# Substitutions in a minibinder against a tRNA-modifying enzyme

The starting design is an 86-residue helical minibinder that rests its first two helices against tRNA-uridine aminocarboxypropyltransferase from Pseudomonadota. All structures and outcomes here come from computation, not measurement.

Target sequence: MPRTDCPRCAYPQQSCVCFAINETSYQTQIVILQHPSEVKHAKNTARLISLVAPKTETIVGETPKDFGAVRGRLISNPNAVILFPTATSLALDESMDTMPIDTLIIIDGTWRKAKKIWLSNPWLHGMRVCHLKRPISSRYHIRSSRQPDGLASIEAAASALSQLGERNTGALVDALMAMQKCWPSRY

Starting binder: DPEIDRENRQYMLKELEDLLEEAKTMTPAARADSFAILLNPVATNRGASDESKERVLALIDLVERLAGEGMSKDSLREIVRRVRNQ

Predicted structure:
């Protein structure tokens, strides 16, 4: 099975999305805590986030030691929020009413693996946590989900950034739609 | 799509049953977070029917109360029953 990845976007060459990437500089910093199983997943959308928003920080790991490079900075930033639906999370619009948000933390993995990151990293539990009230259905169809009606990471990022008032969040949606349109049915 | 919806419900039931067993060794806070994480996407999906959304929200409330009060065999049976009847 010949699989040649594009040198720019790292997707398989037949699914190259470079033509649809419109780089955007958001004022909100995006930090992705990515489960190791997602790093080389061909359909992972966190990679698209970094292509559209190059300032995005992605840290691969499962444990507090793995996240040591960013943990201290994130804990000390009262304007950082974790986009993750926990028992105590607030809707994003409610969080915006109480304090400004300058950093959006996304946990990238299937629900089971994202749950593992959450539970294995107690340092996250003292931070602000929010969830989306989604007004629209997910438009991500090319990856089987083990969770009902979940959003791809790039859809969650686009929705959150749009609610935060960022411009050009459509660039994230465009990248997702291009990847799905280019996805080979045989591979 | 009704067939995709059925598959998603069976996946949710399996994950919920596995979580109920795992929850026996969790703190109450970890249990509450775990159930909220598992069930929240359906509860927040505005594309789901109003009836389906209300049933999932009721399950989340029940699970959160039971997680905060500890888990009994009767409470576990009720959670599984409600998830299976979606």
């Amino acid at each position: 099975m010949p699989r040649t990845d594009c040198p720019r976007c790292a997707y398989p060459q037949q699914s190259c999305v470079c033509f649809a990437i419109n780089e955007t500089s958001y004022q909100t910093q995006i930090v992705i805590l990515q489960h190791p199983s997602e790093v080389k997943h061909a359909k992972n959308t966190a990679r698209l986030i970094s292509l559209v928003a190059p300032k995005t920080e992605t840290i691969v790991g499962e444990t507090p030691k793995d996240f040591g490079a960013v943990r201290g900075r994130l804990i000390s930033n009262p304007n950082a929020v974790i986009l993750f639906p926990t028992a105590t999370s607030l809707a994003l619009d409610e969080s915006m009413d109480t304090m400004p948000i300058d950093t959006l933390i996304i946990i990238d993995g299937t629900w089971r693996k994202a749950k593992k990151i959450w539970l294995s990293n107690p340092w996250l539990h003292g931070m602000r946590v929010c969830h989306l009230k989604r007004p629209i259905s997910s438009r991500y169809h090319i990856r089987s989900s083990r969770q009902p009606d979940g959003l791809a990471s790039i859809e969650a990022a686009a929705s959150a950034l749009s609610q935060l008032g960022e411009r050009n969040t459509g660039a994230l949606v465009d990248a997702l739609m291009a990847m799905q349109k280019c996805w080979p049915s045989r591979y | 799509d009704p067939e995709i919806d059925r598959e998603n419900r069976q996946y949710m039931l399996k994950e919920l049953e596995d979580l109920l067993e795992e929850a026996k060794t969790m703190t109450p806070a970890a249990r509450a977070d775990s159930f909220a994480i598992l069930l929240n996407p359906v509860a927040t999906n505005r594309g789901a029917s109003d009836e389906s959304k209300e049933r999932v929200l009721a399950l989340i409330d029940l699970v959160e109360r039971l997680a905060g009060e500890g888990m009994s065999k009767d409470s576990l049976r009720e959670i599984v029953r409600r998830v299976r009847n979606q």

On binder helix 2, Ile37 sits among target Phe84, Trp111, Lys115 and Trp118, while Asp33, Ala36 and Asn40 line the target's Pro85–Ala87 loop. On helix 1, Glu15 and Asp18 form salt bridges with target Arg112, and Glu22 with target Lys115. Each variant alters the parent sequence, meaning the best binder so far.

## Variant 1

What does Asp33Tyr do?

Prediction: It scores far below the parent sequence, with no reliable pose. Asp33 hydrogen-bonds to target Trp118 and the Ala87 backbone, an arrangement that bulky tyrosine probably cannot reproduce.

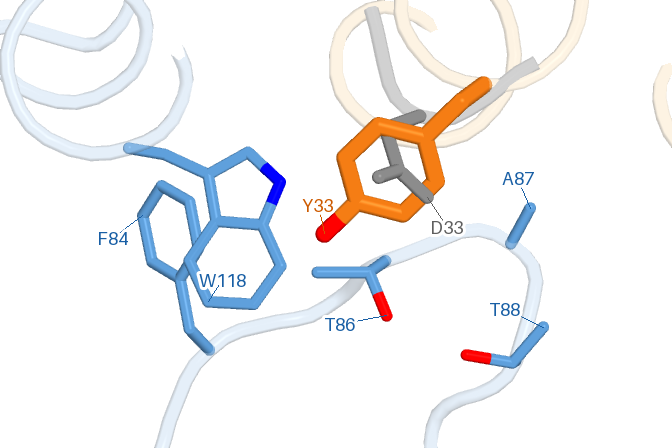
Asp33Tyr overlaid on the parent pose, with the old side chain gray, the new one orange, and target residues including Ala87 and Trp118 blue. These views use one predicted model apiece and draw its polar contacts as dashes; the text counts only contacts that most of the models share.

## Variant 2

How does Glu15Trp/Ala36Ser/Thr44Glu/Arg46Gln fare?

Prediction: Predicted affinity is much lower, and the binder's placement is uncertain. Tryptophan cannot keep Glu15's salt bridge to target Arg112, and serine adds polarity where Ala36 meets target Thr86 and Ala87. Either could contribute.

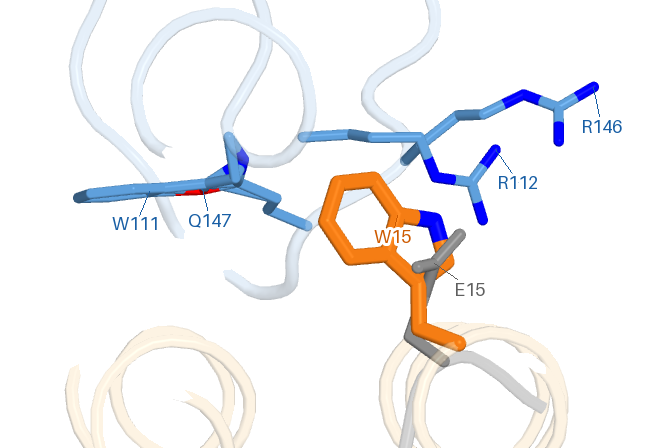
Glu15Trp overlaid on the parent pose near target Trp111 and Arg112.

## Variant 3

What follows from Glu15Arg/Leu19Arg/Asn45Ile/Glu64Leu?

Prediction: It underperforms badly in silico, without a dependable pose. Glu15 pairs with target Arg112 and Leu19 grazes target Lys115, so arginines here plausibly repel that positive patch.

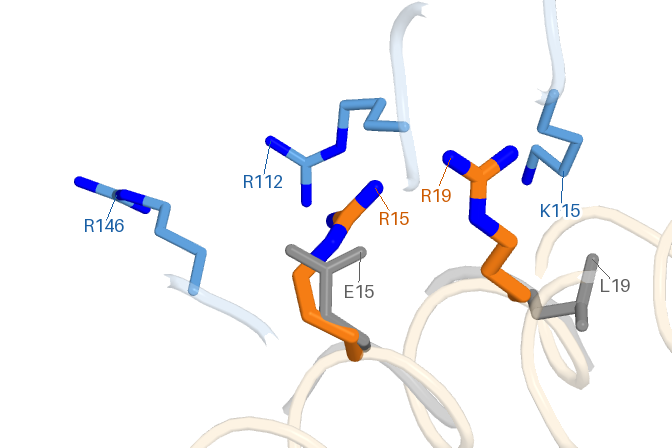
Glu15Arg/Leu19Arg overlaid on the parent pose near target Arg112 and Lys115.

## Variant 4

How does Asp18Glu/Glu22Asp/Ala36Glu/Asn40Tyr compare?

Prediction: It is predicted to bind far worse, and no clear pose emerges. Glutamate may crowd target Thr86 and Ala87 where Ala36 fits, while the shorter Asp22 may fall short of target Lys115.

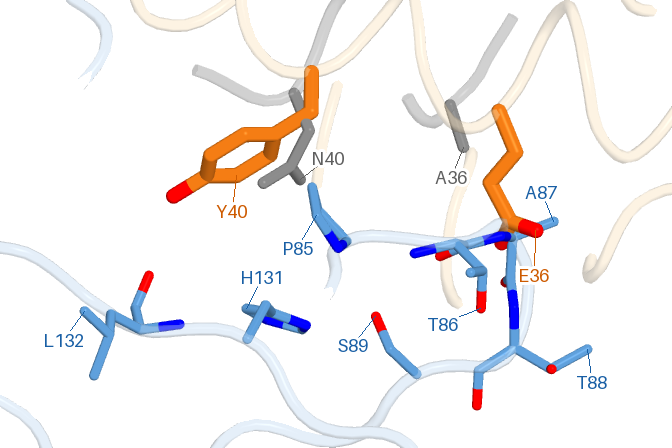
Ala36Glu/Asn40Tyr overlaid on the parent pose near target Pro85, Thr86 and Ala87.

## Variant 5

What is the effect of Glu15Lys/Ile37Trp/Asn40Pro/Val42Ser?

Prediction: The predicted effect is strongly negative, leaving the pose unresolved. Lysine reverses the charge facing target Arg112, tryptophan may overfill Ile37's site, and proline may distort helix 2.

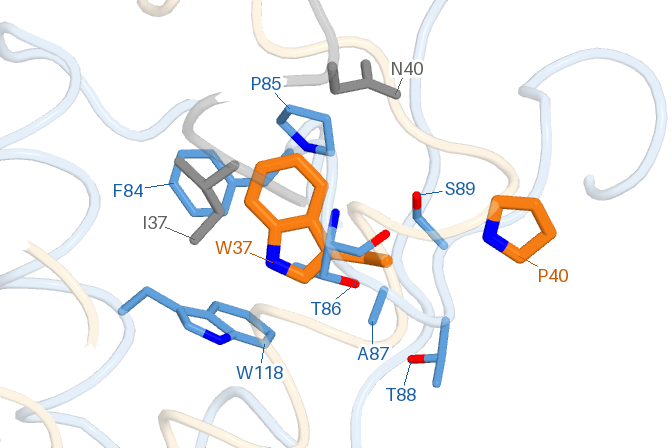
Ile37Trp/Asn40Pro overlaid on the parent pose near target Phe84, Pro85 and Trp118.

## Variant 6

What does Asn40Tyr do alone?

Prediction: It is predicted to bind far better and becomes the parent sequence. Asn40 lies against target Pro85; tyrosine keeps that contact and also reaches target His131, its broad ring plausibly suiting both cyclic side chains.

The binder also shifts, bringing Tyr11 against target Pro148 and Arg46 into a salt bridge with target Glu155, so the gain may extend beyond the ring itself. Variant 4 contains this same tyrosine, which suggests that its companions there mask the benefit.

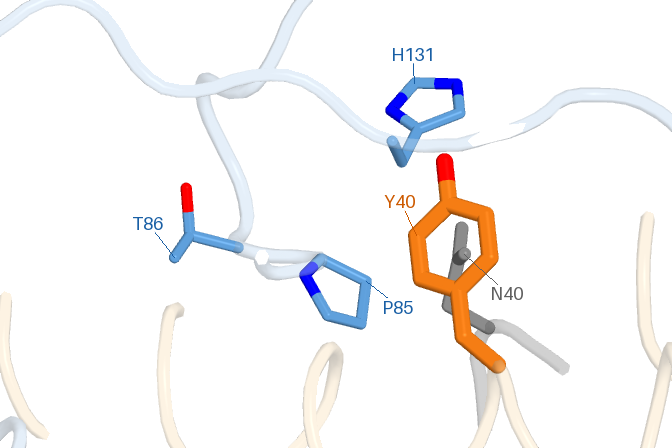
Asn40Tyr with target Pro85, Thr86 and His131.

## Variant 7

Where does Asn8Ser/Tyr11Ala/Ala30Glu/Pro41Lys rank?

Prediction: It scores far below the parent sequence and cannot be placed reliably. Alanine cannot supply Tyr11's hydrogen bond to target Trp111 or its ring against target Pro148. Lysine may also be too long where Pro41 meets target Asp149 and Gly150.

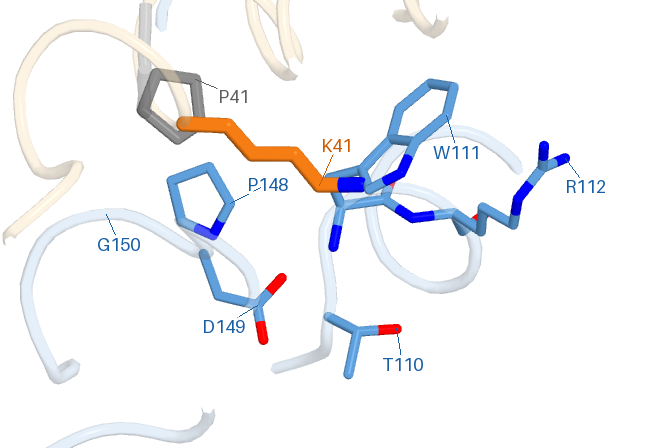
Pro41Lys overlaid on the parent pose near target Trp111, Asp149 and Gly150.

## Variant 8

What happens with Asn8Arg/Ser34Asn/Ile37Trp/Glu64Leu?

Prediction: Predicted affinity is far lower, with no trustworthy pose. Asn8, Ser34 and Glu64 only brush the target, so crowding at Ile37's largely aromatic site is the leading suspect, though it is not tested alone.

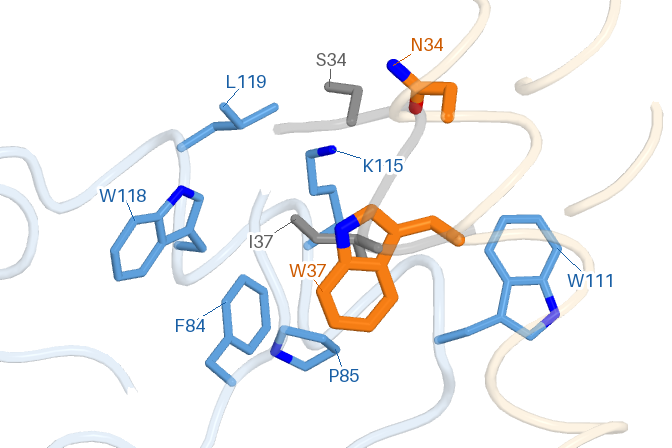
Ser34Asn/Ile37Trp with target Phe84, Trp111, Lys115 and Trp118.

## Variant 9

How does Tyr11Trp/Glu15Trp/Ala36Gly/Ile37Val fare?

Prediction: It underperforms heavily in silico, and its placement is unclear. Glycine and valine trim the surfaces facing target Thr86 and Phe84, respectively, and glycine may loosen the helix. Position 15 also loses the charge that pairs with target Arg112.

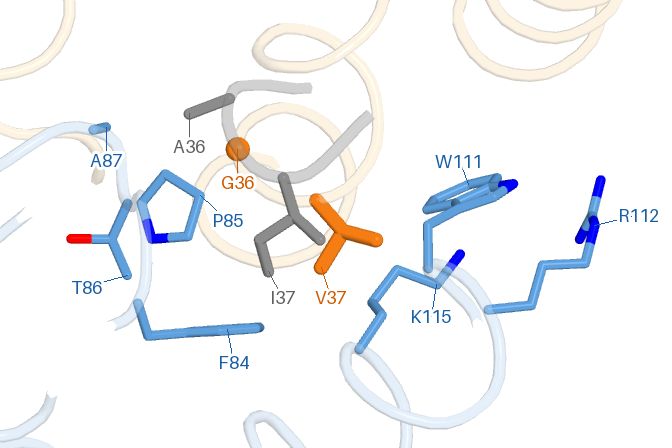
Ala36Gly/Ile37Val overlaid on the parent pose near target Phe84, Thr86 and Ala87.

## Variant 10

What follows from Asp33Leu/Ser34Glu/Ile37Leu/Asn45Gln?

Prediction: It is predicted to bind much worse, without a convincing pose. Leucine's side chain cannot make Asp33's hydrogen bonds to target Ala87 and Trp118. That echoes variant 1, so the conservative Ile37Leu need not be responsible.

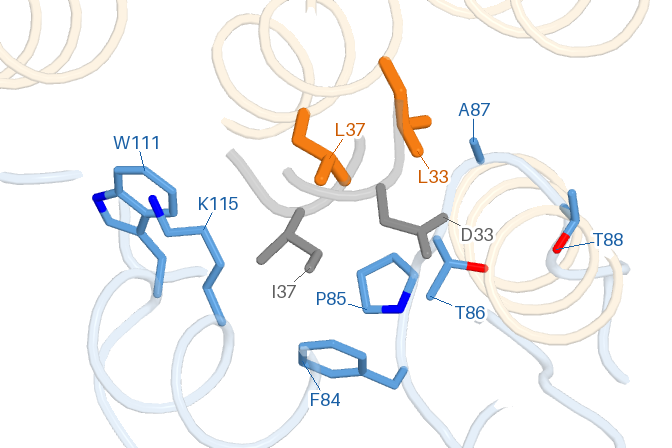
Asp33Leu/Ile37Leu overlaid on the parent pose near target Phe84, Ala87 and Trp111.

## Variant 11

What does Asp18Glu do alone?

Prediction: Predicted affinity is about unchanged, and the parent sequence stays. Asp18 now only skims target Arg112, whereas the longer glutamate forms a salt bridge with it. Binder Thr44 also gains contact with target Pro135. These additions do not explain the level result.

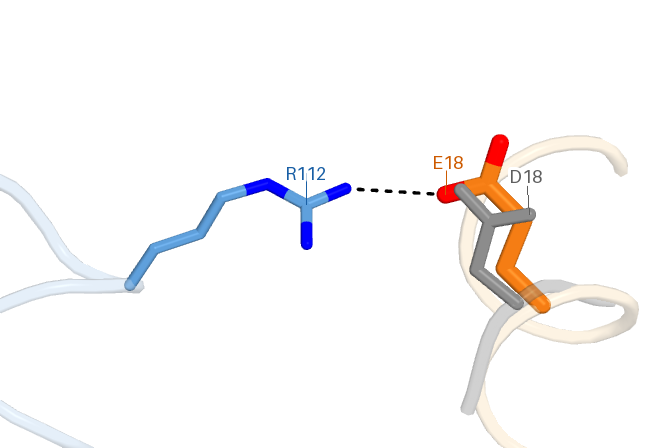
Asp18Glu with target Arg112.

## Variant 12

How does Ile4Arg/Asn8Gln/Leu38Phe/Pro41Ala compare?

Prediction: It outperforms the parent sequence in silico and replaces it. Ile4 has no lasting contact, but arginine lies along target Ser144 and Ser145 and hydrogen-bonds to the Ser144 backbone. Asn8 grazes target Pro148, whereas glutamine hydrogen-bonds to the target's Ser145 backbone. Long polar side chains seem suited to reaching this loop.

Phe38 keeps leucine's contact with target Trp111, and Ala41 joins it there, where proline had met target Asp149 and Gly150. As the pose shifts, Ile37 leaves target Trp118 and gains a backbone-to-backbone hydrogen bond with target Pro85. No single substitution can take the credit.

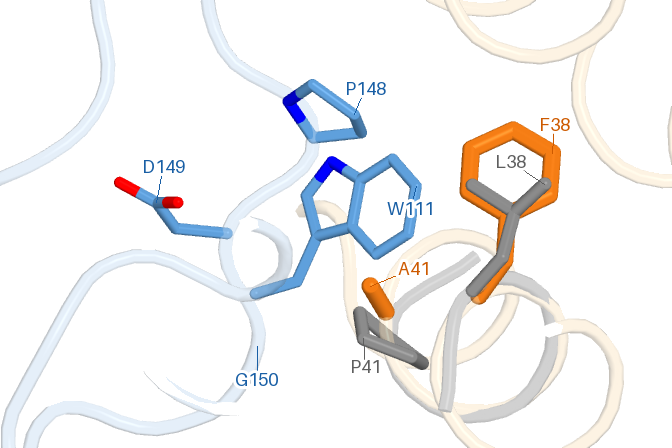
Leu38Phe/Pro41Ala with target Trp111, Asp149 and Gly150.

## Variant 13

What is the effect of Met12Phe/Glu15Gln/Ala41His/Thr44Lys?

Prediction: The predicted effect is roughly neutral, so none is kept. His41 adds a hydrogen bond to target Trp111, and Lys44 trades contact with target Pro135 and Gly150 for a hydrogen bond to the Lys133 backbone.

Losses may offset these gains. Phe12 leaves target Pro148, Gln15 still touches target Trp111 but lacks the salt bridge, and Ile37 loses its bond to target Pro85 and its contact with Trp111.

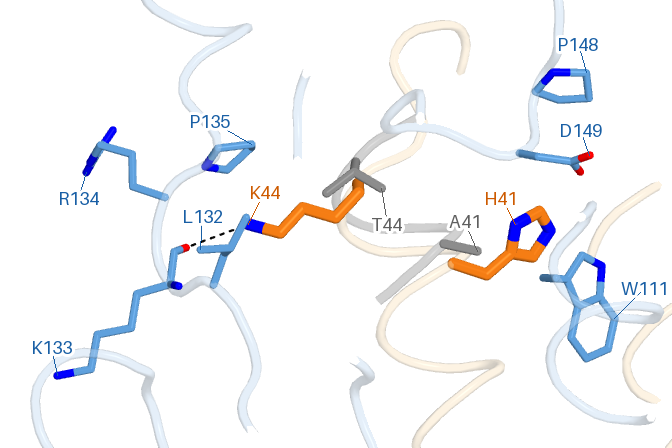
Ala41His/Thr44Lys with target Trp111, Lys133 and Pro135.

## Variant 14

Where does Glu7Arg rank?

Prediction: It scores about level with the parent sequence and is not kept. Neither side chain steadily engages the target, which probably explains why reversing the charge matters little.

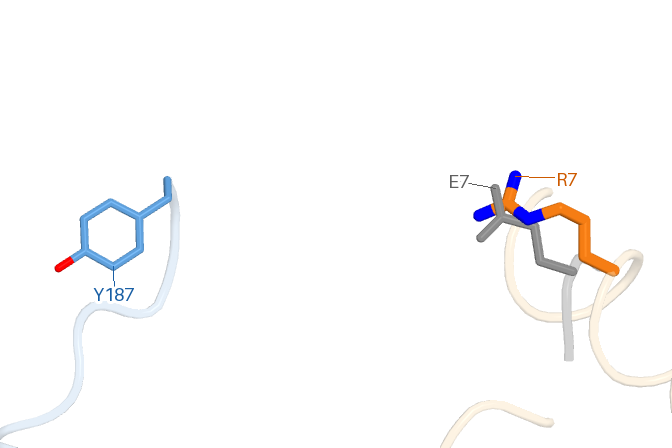
Glu7Arg with target Tyr187.

## Variant 15

What happens with Glu15Leu?

Prediction: Predicted affinity is much lower, so the parent sequence stands. Glu15 rests on target Trp111 and pairs with Arg112; leucine holds neither. The binder shifts, losing hydrogen bonds from Ile37 and Arg46 to the target backbone at Pro85 and Tyr140. Since glutamine is tolerated within variant 13, the cause may be lost polarity and packing as well as charge.

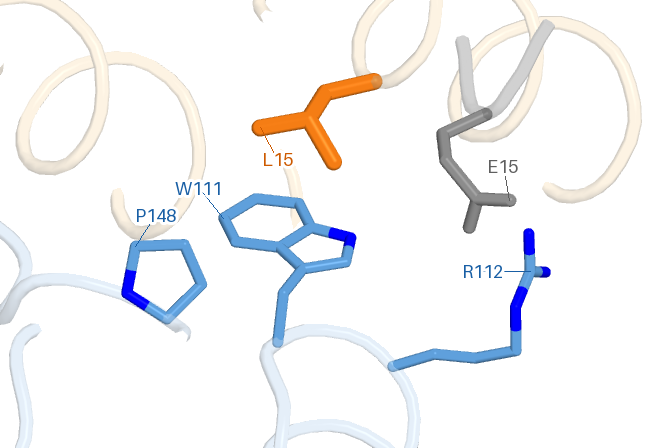
Glu15Leu with target Trp111, Arg112 and Pro148.

## What the predictions favor

The best design is variant 12, carrying Ile4Arg/Asn8Gln/Leu38Phe/Asn40Tyr/Pro41Ala relative to the start. It is predicted to bind far better than the starting design, with a confidently modelled interface.

Final binder: DPERDREQRQYMLKELEDLLEEAKTMTPAARADSFAIFLYAVATNRGASDESKERVLALIDLVERLAGEGMSKDSLREIVRRVRNQ

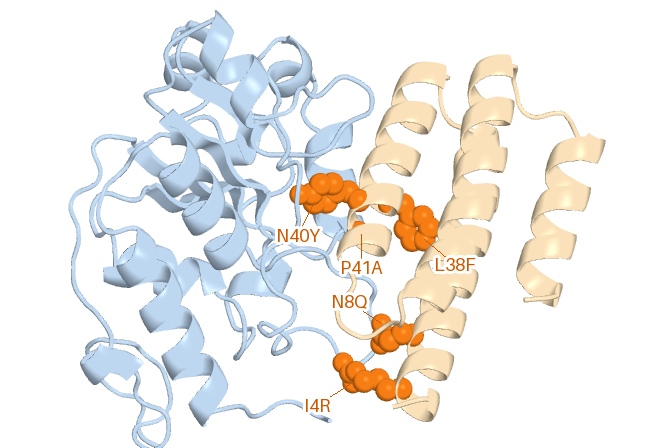
The final complex, with the target pale blue, the binder pale orange and side chains that differ from the start as orange spheres.

On binder helix 2, the predictions favor hydrogen-bonding Asp33 and aromatic Tyr40 beside the target's Pro85–Ala87 loop, each supported by a single substitution. Evidence from combined substitutions suggests small Ala36, medium-sized hydrophobic Ile37, and nonpolar Phe38 and Ala41 against target Trp111.

On helix 1, they favor Glu15 facing target Trp111 and Arg112 and, less certainly, long polar residues at 4 and 8 reaching the target's Ser144–Ser145 backbone. Binder Glu22 and Arg46 supply complementary charges for target Lys115 and Glu155.

They argue against hydrophobic replacements at 15 or 33 and, more tentatively, against bulk at 36 or 37, proline at 40, and positive charges facing target Arg112 and Lys115.